Scientist: The target is a bacterial ferritin-like diiron domain-containing protein, with this sequence: MSTRLDLSKLGLMDALDLAILIEMEAYERYKMFASQLGHTGGYDAGAFFASMAENEAKHGSELAERRKSLFGDVPARLTLDDLYDVEAPEMGAARRGMSTVQAFEVGLAAEKRAHDFYDMALPGITDPDVIELFTELRDEETEHVEMLKEQMTRLPESARSEVEFDVDETPML

The starting binder is: GKLTFEDLIEFIKEFISKADFSGSREAIEEELQQMLRERFFGGDDDDDFDDDDDDDVEEFKLALQFVMILLDIFFFFLFNQ

Modelled complex:
Amino acid sequence: MSTRLDLSKLGLMDALDLAILIEMEAYERYKMFASQLGHTGGYDAGAFFASMAENEAKHGSELAERRKSLFGDVPARLTLDDLYDVEAPEMGAARRGMSTVQAFEVGLAAEKRAHDFYDMALPGITDPDVIELFTELRDEETEHVEMLKEQMTRLPESARSEVEFDVDETPML
Amino acid sequence: GKLTFEDLIEFIKEFISKADFSGSREAIEEELQQMLRERFFGGDDDDDFDDDDDDDVEEFKLALQFVMILLDIFFFFLFNQ
Repeated sequence: MSTRLDLSKLGLMDALDLAILIEMEAYERYKMFASQLGHTGGYDAGAFFASMAENEAKHGSELAERRKSLFGDVPARLTLDDLYDVEAPEMGAARRGMSTVQAFEVGLAAEKRAHDFYDMALPGITDPDVIELFTELRDEETEHVEMLKEQMTRLPESARSEVEFDVDETPML
Repeated sequence: GKLTFEDLIEFIKEFISKADFSGSREAIEEELQQMLRERFFGGDDDDDFDDDDDDDVEEFKLALQFVMILLDIFFFFLFNQ
């Protein structure tokens, strides 16, 4: 099978820097879910997502340490600093209430996309250090997908309710 | 041609600088797909291609998946900072 996306020149520094961005987003996503979600009858989604955030923070820190050790002050080609000049969208839309099921679905989609990213990249990579890194990261995303799926099977019926009343719900009715 | 990871990084930076993030996520994703297709895949969909058309569709899907992970990262930080 020939690869259509040519990753033969993907080096370890860019691979680490991208992986760090992926881990940073995952950490912040799970931290946000943990803070927004409370206890949901015999199941504590907040505690689960707090545990996921801790795992992502530890892994991201390990990647950042390795990146610093190998590449020091060489600037990354893609960073969150690329957002400095982008006009921020309205913050109100981003704070819409989310059901517990919706949070799990968002997290699951993100983990599957990260898995697929690493898995799709691997056939085109020639650097053995990048192969090892992306193989490890892909396998960890598989574990996260399975953890989310398992926890989703334990959700109570109330977990499917969205927060309806913080949107202009007038008693028009 | 072949797409490199560097091409996709530069593409997503350009998209972020030009896009209107006030719309729905679906609308922004549609704009991303349109720009990616126009930038690297011709953008004209009435051409009469042979077996290479199937390869172009597969390469587009792979490239789209790559830029979608990058967009997800930037979406999150743009909307939740």

Colleague: Every structure here, and every gain or loss in binding, is a computational estimate rather than a measurement.

Scientist: The first candidate is L8F. The binder's Leu8, in helix 1, rests against the target's Leu5. Is it predicted to hold the target more firmly?

Colleague: No, far less firmly, and no reliable bound arrangement emerges. Phenylalanine is hydrophobic too, but its rigid ring may be too bulky for the space leucine fills. The starting binder remains the parent sequence.

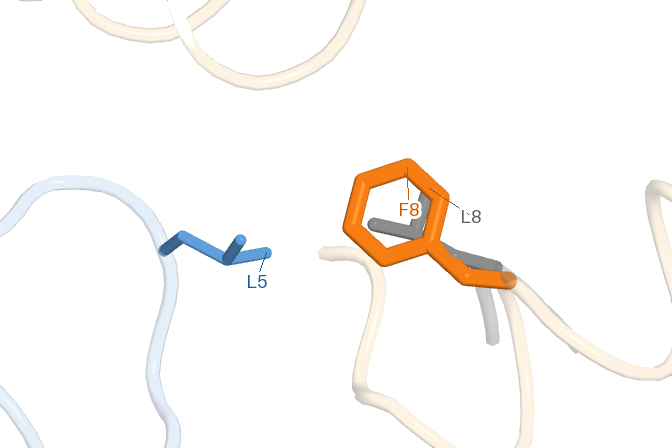
L8F overlaid on the parent's pose near target Leu5, with the old side chain gray, the new one orange and target residues blue. These views use one predicted model apiece and draw its polar contacts as dashes; a bond that most other predictions lack is treated as absent in the text.

Scientist: The binder's Phe66, in helix 3, lies against the target's Phe117. With F66Y, would you expect a stronger or weaker binder?

Colleague: Much weaker, with no dependable placement on the target. Tyrosine adds only a hydroxyl, but burying that group without a hydrogen-bond partner is costly, which may be the trouble on this nonpolar patch.

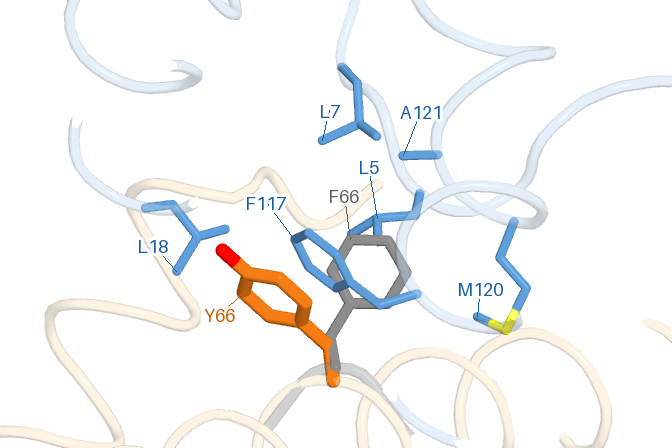
F66Y overlaid on the parent's pose, with target Leu18, Phe117 and Met120.

Scientist: Further along that helix, Phe77 touches the target's Met24, Glu25, Glu28 and Leu80. How would predicted binding shift with F77D?

Colleague: It would likely weaken sharply, and the model cannot place this candidate with confidence. Aspartate gives up a broad packing surface and brings a negative charge toward two glutamates, so both effects probably count.

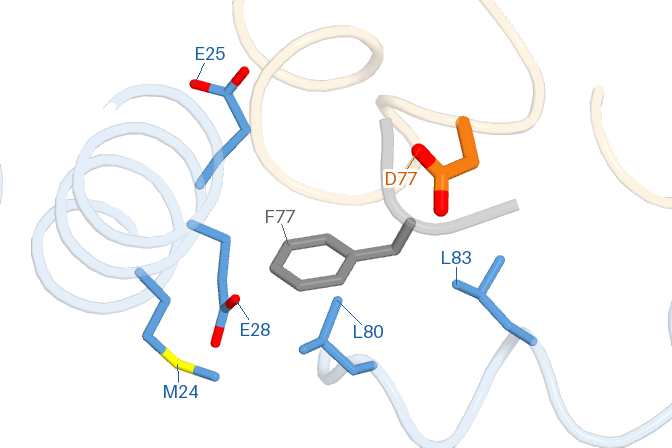
F77D overlaid on the parent's pose, with target Met24, Glu25, Glu28 and Leu80.

Scientist: Ile73, also in helix 3, nestles against the target's Leu21, Ile22 and Glu25. Compare I73N with the parent sequence: which is modelled to bind more tightly?

Colleague: The parent, by a wide margin. The candidate's position is uncertain, but I infer that a polar amide is a poor substitute for hydrocarbon beside the target's leucine and isoleucine.

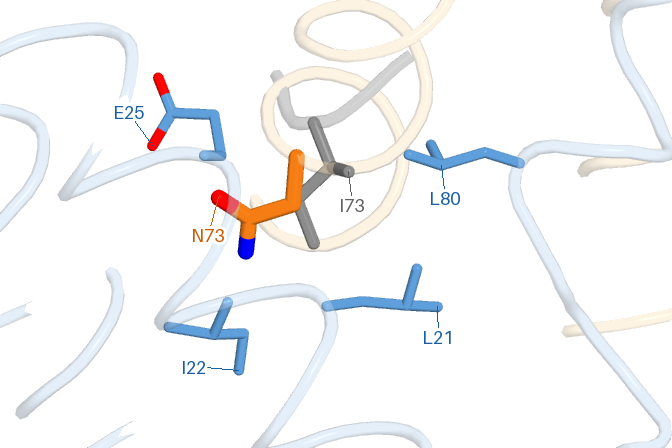
I73N overlaid on the parent's pose, with target Leu21, Ile22 and Glu25.

Scientist: In helix 1, the binder's Glu6 lies alongside the target's Arg77 and forms a salt bridge with it. Is predicted binding worse or better with E6R?

Colleague: Far worse, and no convincing complex appears. Reversing the charge removes the salt bridge and would set two arginines side by side. Either could be responsible.

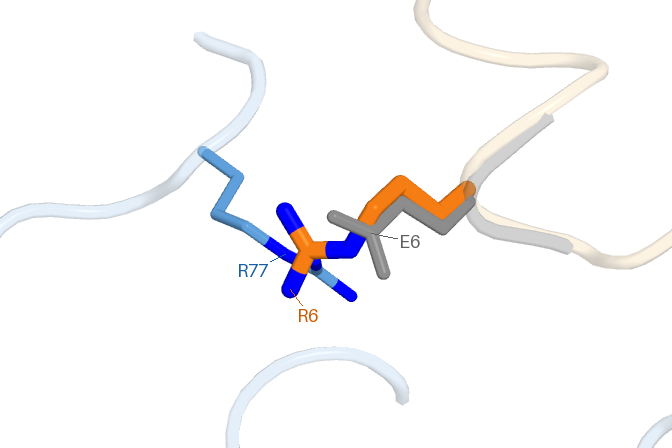
E6R overlaid on the parent's pose beside target Arg77.

Scientist: E6S replaces that same Arg77 partner with a small, neutral residue. Does it cost us any predicted binding?

Colleague: Yes, a great deal, again without a trustworthy pose. Serine carries no charge, so repulsion cannot explain both results. What the two mutations share is the loss of glutamate, which suggests that its reach and its pairing with Arg77 matter.

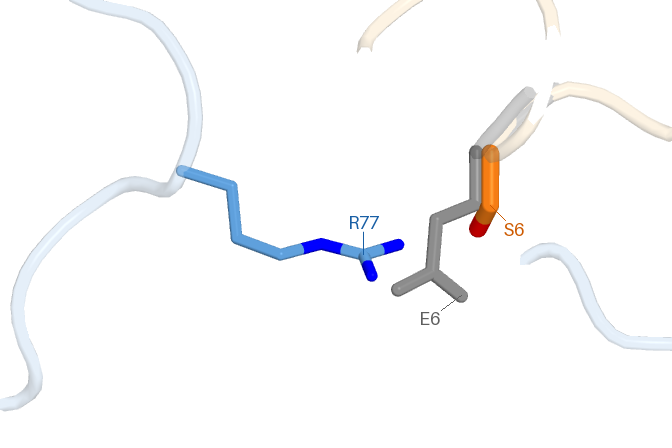
E6S overlaid on the parent's pose beside target Arg77.

Scientist: The binder's Ile69, in helix 3, meets the target's Ile22, Arg113 and Phe117. Would I69W be expected to grip more firmly?

Colleague: No, much less firmly, and where it would sit is unclear. Tryptophan offers more hydrophobic surface, but in a site already bordered by those residues it probably holds the helix away from the target.

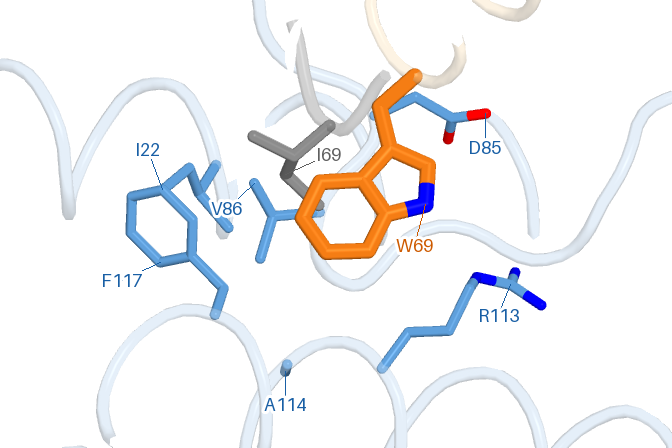
I69W with target Ile22, Arg113 and Phe117.

Scientist: Back to Ile73 and its target neighbours Leu21, Ile22 and Glu25. Would you predict a stronger or weaker binder with I73T?

Colleague: Far weaker, with no well-defined docking. Threonine keeps isoleucine's branching near the backbone, but is shorter and carries a hydroxyl. Taken with asparagine, it suggests that this position needs a substantial nonpolar side chain.

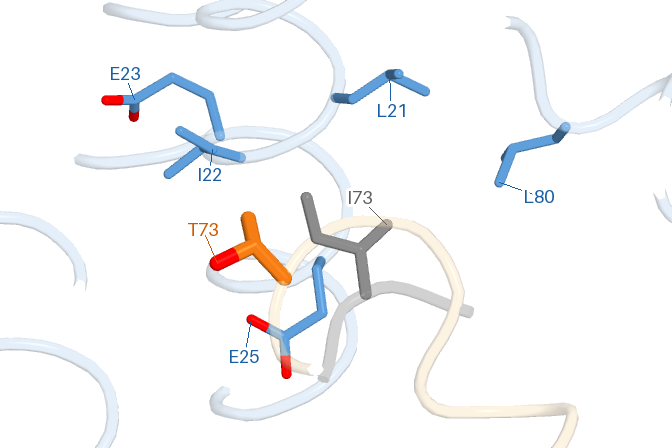
I73T overlaid on the parent's pose, with target Leu21, Ile22 and Glu25.

Scientist: Phe5, in the binder's first helix, sits against the target's Leu7, Leu10 and Phe117. How would modelled binding shift with F5R?

Colleague: It would likely drop steeply, and the model finds no credible fit. Those partners are all hydrophobic, so they would offer little to compensate for burying arginine's charge.

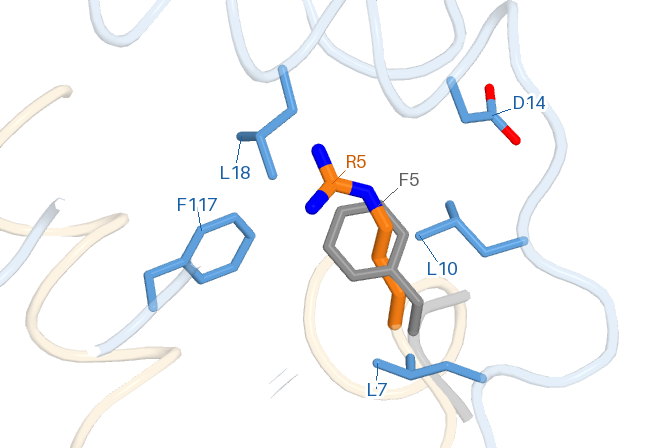
F5R overlaid on the parent's pose, with target Leu7, Leu10 and Phe117.

Scientist: Gly1, at the tip of the binder's opening loop, has no consistent contact with the target. Which is predicted to bind more tightly, G1S or the parent sequence?

Colleague: The G1S candidate, which becomes the parent sequence. Ser1 makes backbone-to-backbone hydrogen bonds with the target's Ser2 and Arg4, and also hydrogen-bonds to Thr3. Elsewhere, the binder's Phe21 picks up target Met91, while its Phe77 leaves Met24. Serine is less flexible than glycine and may help the two chain ends line up.

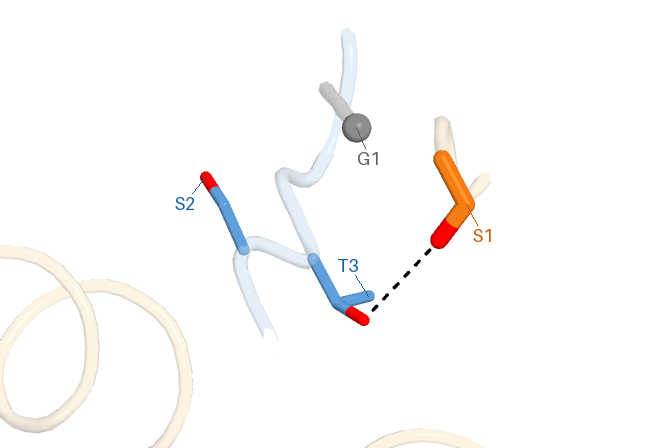
G1S with target Ser2 and Thr3.

Scientist: The binder's Ser24, in the loop before helix 2, also lacks a regular target partner. Is computed binding worse or better with S24L?

Colleague: Much worse, and the bound arrangement becomes uncertain. Target contacts don't explain this. Serine often caps the start of a helix, so leucine might disturb the binder's own shape, but that is a guess.

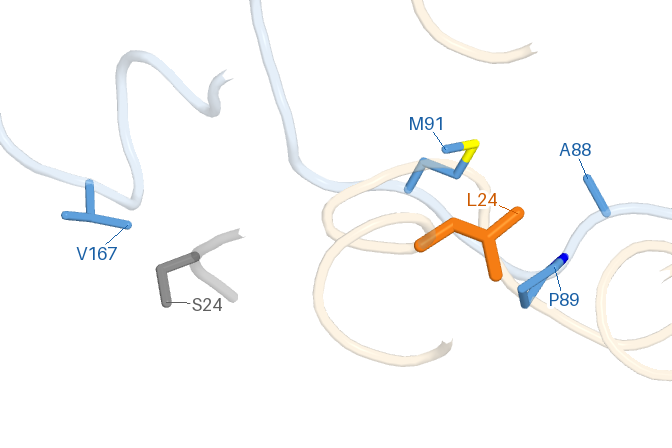
S24L overlaid on the parent's pose, with target Ala88, Pro89 and Met91.

Scientist: In the current parent, Leu62 of helix 3 touches the target's Leu5, Phe117, Met120 and Ala121. Does L62I cost us anything in predicted binding?

Colleague: No, it gains, and joins G1S in the parent sequence. Ile62 keeps Leu5, Phe117 and Met120 but lets go of Ala121. The binder's Glu59 gains a hydrogen bond to the backbone of target Arg4, its Gln65 reaches Arg113, and its Ile69 reaches Glu25. Moving the branch point while staying hydrophobic may seat the helix better. Ser1's hydrogen bonds disappear, though, so they seem dispensable here.

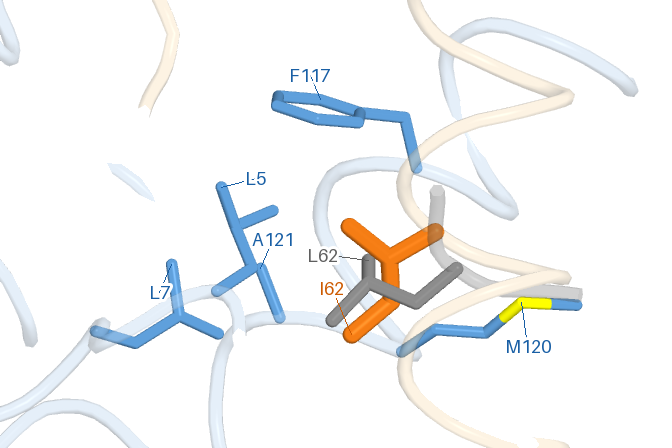
L62I with target Leu5, Phe117, Met120 and Ala121.

Scientist: Asp56, early in the binder's third helix, makes no lasting contact with the target. Would D56A be modelled to hold on more firmly?

Colleague: No, less firmly. Ala56 has no stable partner either, and far along the helix Phe79 loses the target's Gln36. The contacts give no direct explanation. Acidic residues often stabilize the beginning of a helix, so the effect could be indirect.

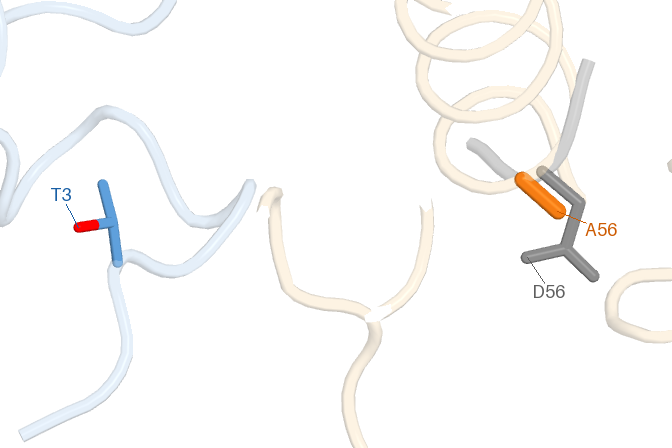
D56A with target Thr3.

Scientist: Leu3, in the binder's opening loop, leans on the target's Thr3 and shares a backbone hydrogen bond with Arg4. With L3I, would you expect a stronger or weaker binder?

Colleague: Weaker, and the binder shifts on the target. Ile3 touches Arg4 and Leu5, with backbone hydrogen bonds to Arg4 and Asp6. The binder's Ile9 and Lys13 gain contacts with target Arg77, but its Phe5 trades Leu5, Leu78 and Phe117 for Asp14. That loss of hydrophobic packing probably outweighs the additions. The same swap is favored at position 62, so its value depends on the setting.

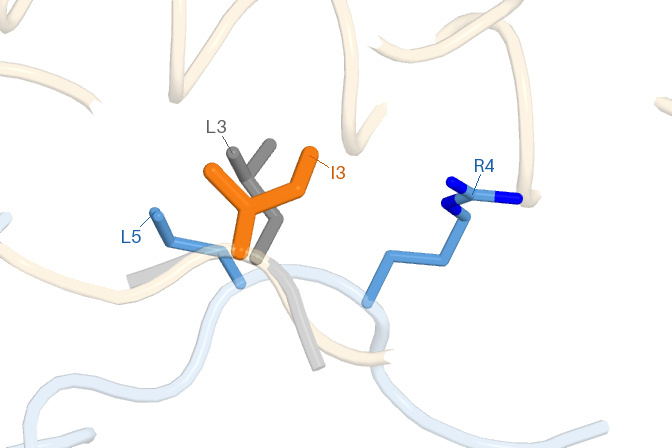
L3I with target Arg4 and Leu5, the parent binder overlaid on the new pose.

Scientist: The binder's Glu29, in helix 2, only grazes the target's Arg113. How would predicted binding shift with E29D?

Colleague: It would likely weaken greatly. Asp29 has no persistent target contact. The binder's Gln65 gains target Asp116 and its Ile69 gains Phe117, but Ile69 loses Glu25, Phe76 loses Glu28, and Asn80 loses its hydrogen bond to Glu28's backbone. Such a faint original contact hardly explains the large drop. Aspartate is shorter and less suited to helices, which might alter how the binder's helices sit together.

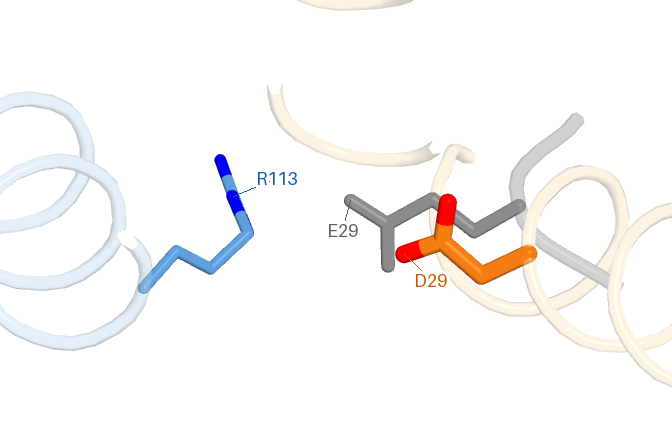
E29D with target Arg113.

Scientist: Which design comes out best overall?

Colleague: The one carrying G1S+L62I. It is predicted to bind far better than the starting design, with a confidently modelled interface. Its sequence is: SKLTFEDLIEFIKEFISKADFSGSREAIEEELQQMLRERFFGGDDDDDFDDDDDDDVEEFKIALQFVMILLDIFFFFLFNQ

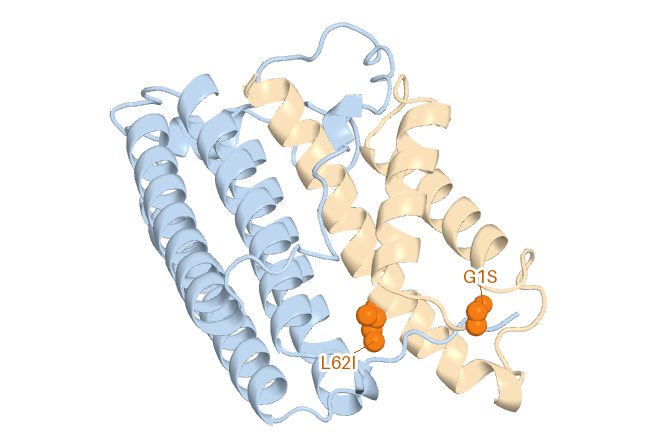
The final complex, with the target pale blue, the binder pale orange and the side chains that differ from the start as orange spheres.

Scientist: What does this target want from a binder?

Colleague: The predictions favor closely fitted hydrophobic side chains on helices 1 and 3. The binder's Phe5, Ile62 and Phe66 gather around target Phe117 and nearby leucines, while its Ile69 and Ile73 cover the stretch from Leu21 to Glu25. They also favor keeping leucine at binder positions 3 and 8, serine at 1, and phenylalanine at 77, which ends up against target Tyr84.

Among charged residues, they favor Glu6 opposite target Arg77. The final model also pairs the binder's Lys2, Lys13, Asp55 and Asp72 with target Asp6, Asp82, Arg4 and Arg113, respectively, though no candidate tests those salt bridges.

They disfavor extra bulk at binder positions 8 and 69, and polar or charged groups at 5, 66, 73 and 77. They also favor retaining Ser24, Glu29 and Asp56, since a residue that scarcely meets the target can still matter to predicted binding.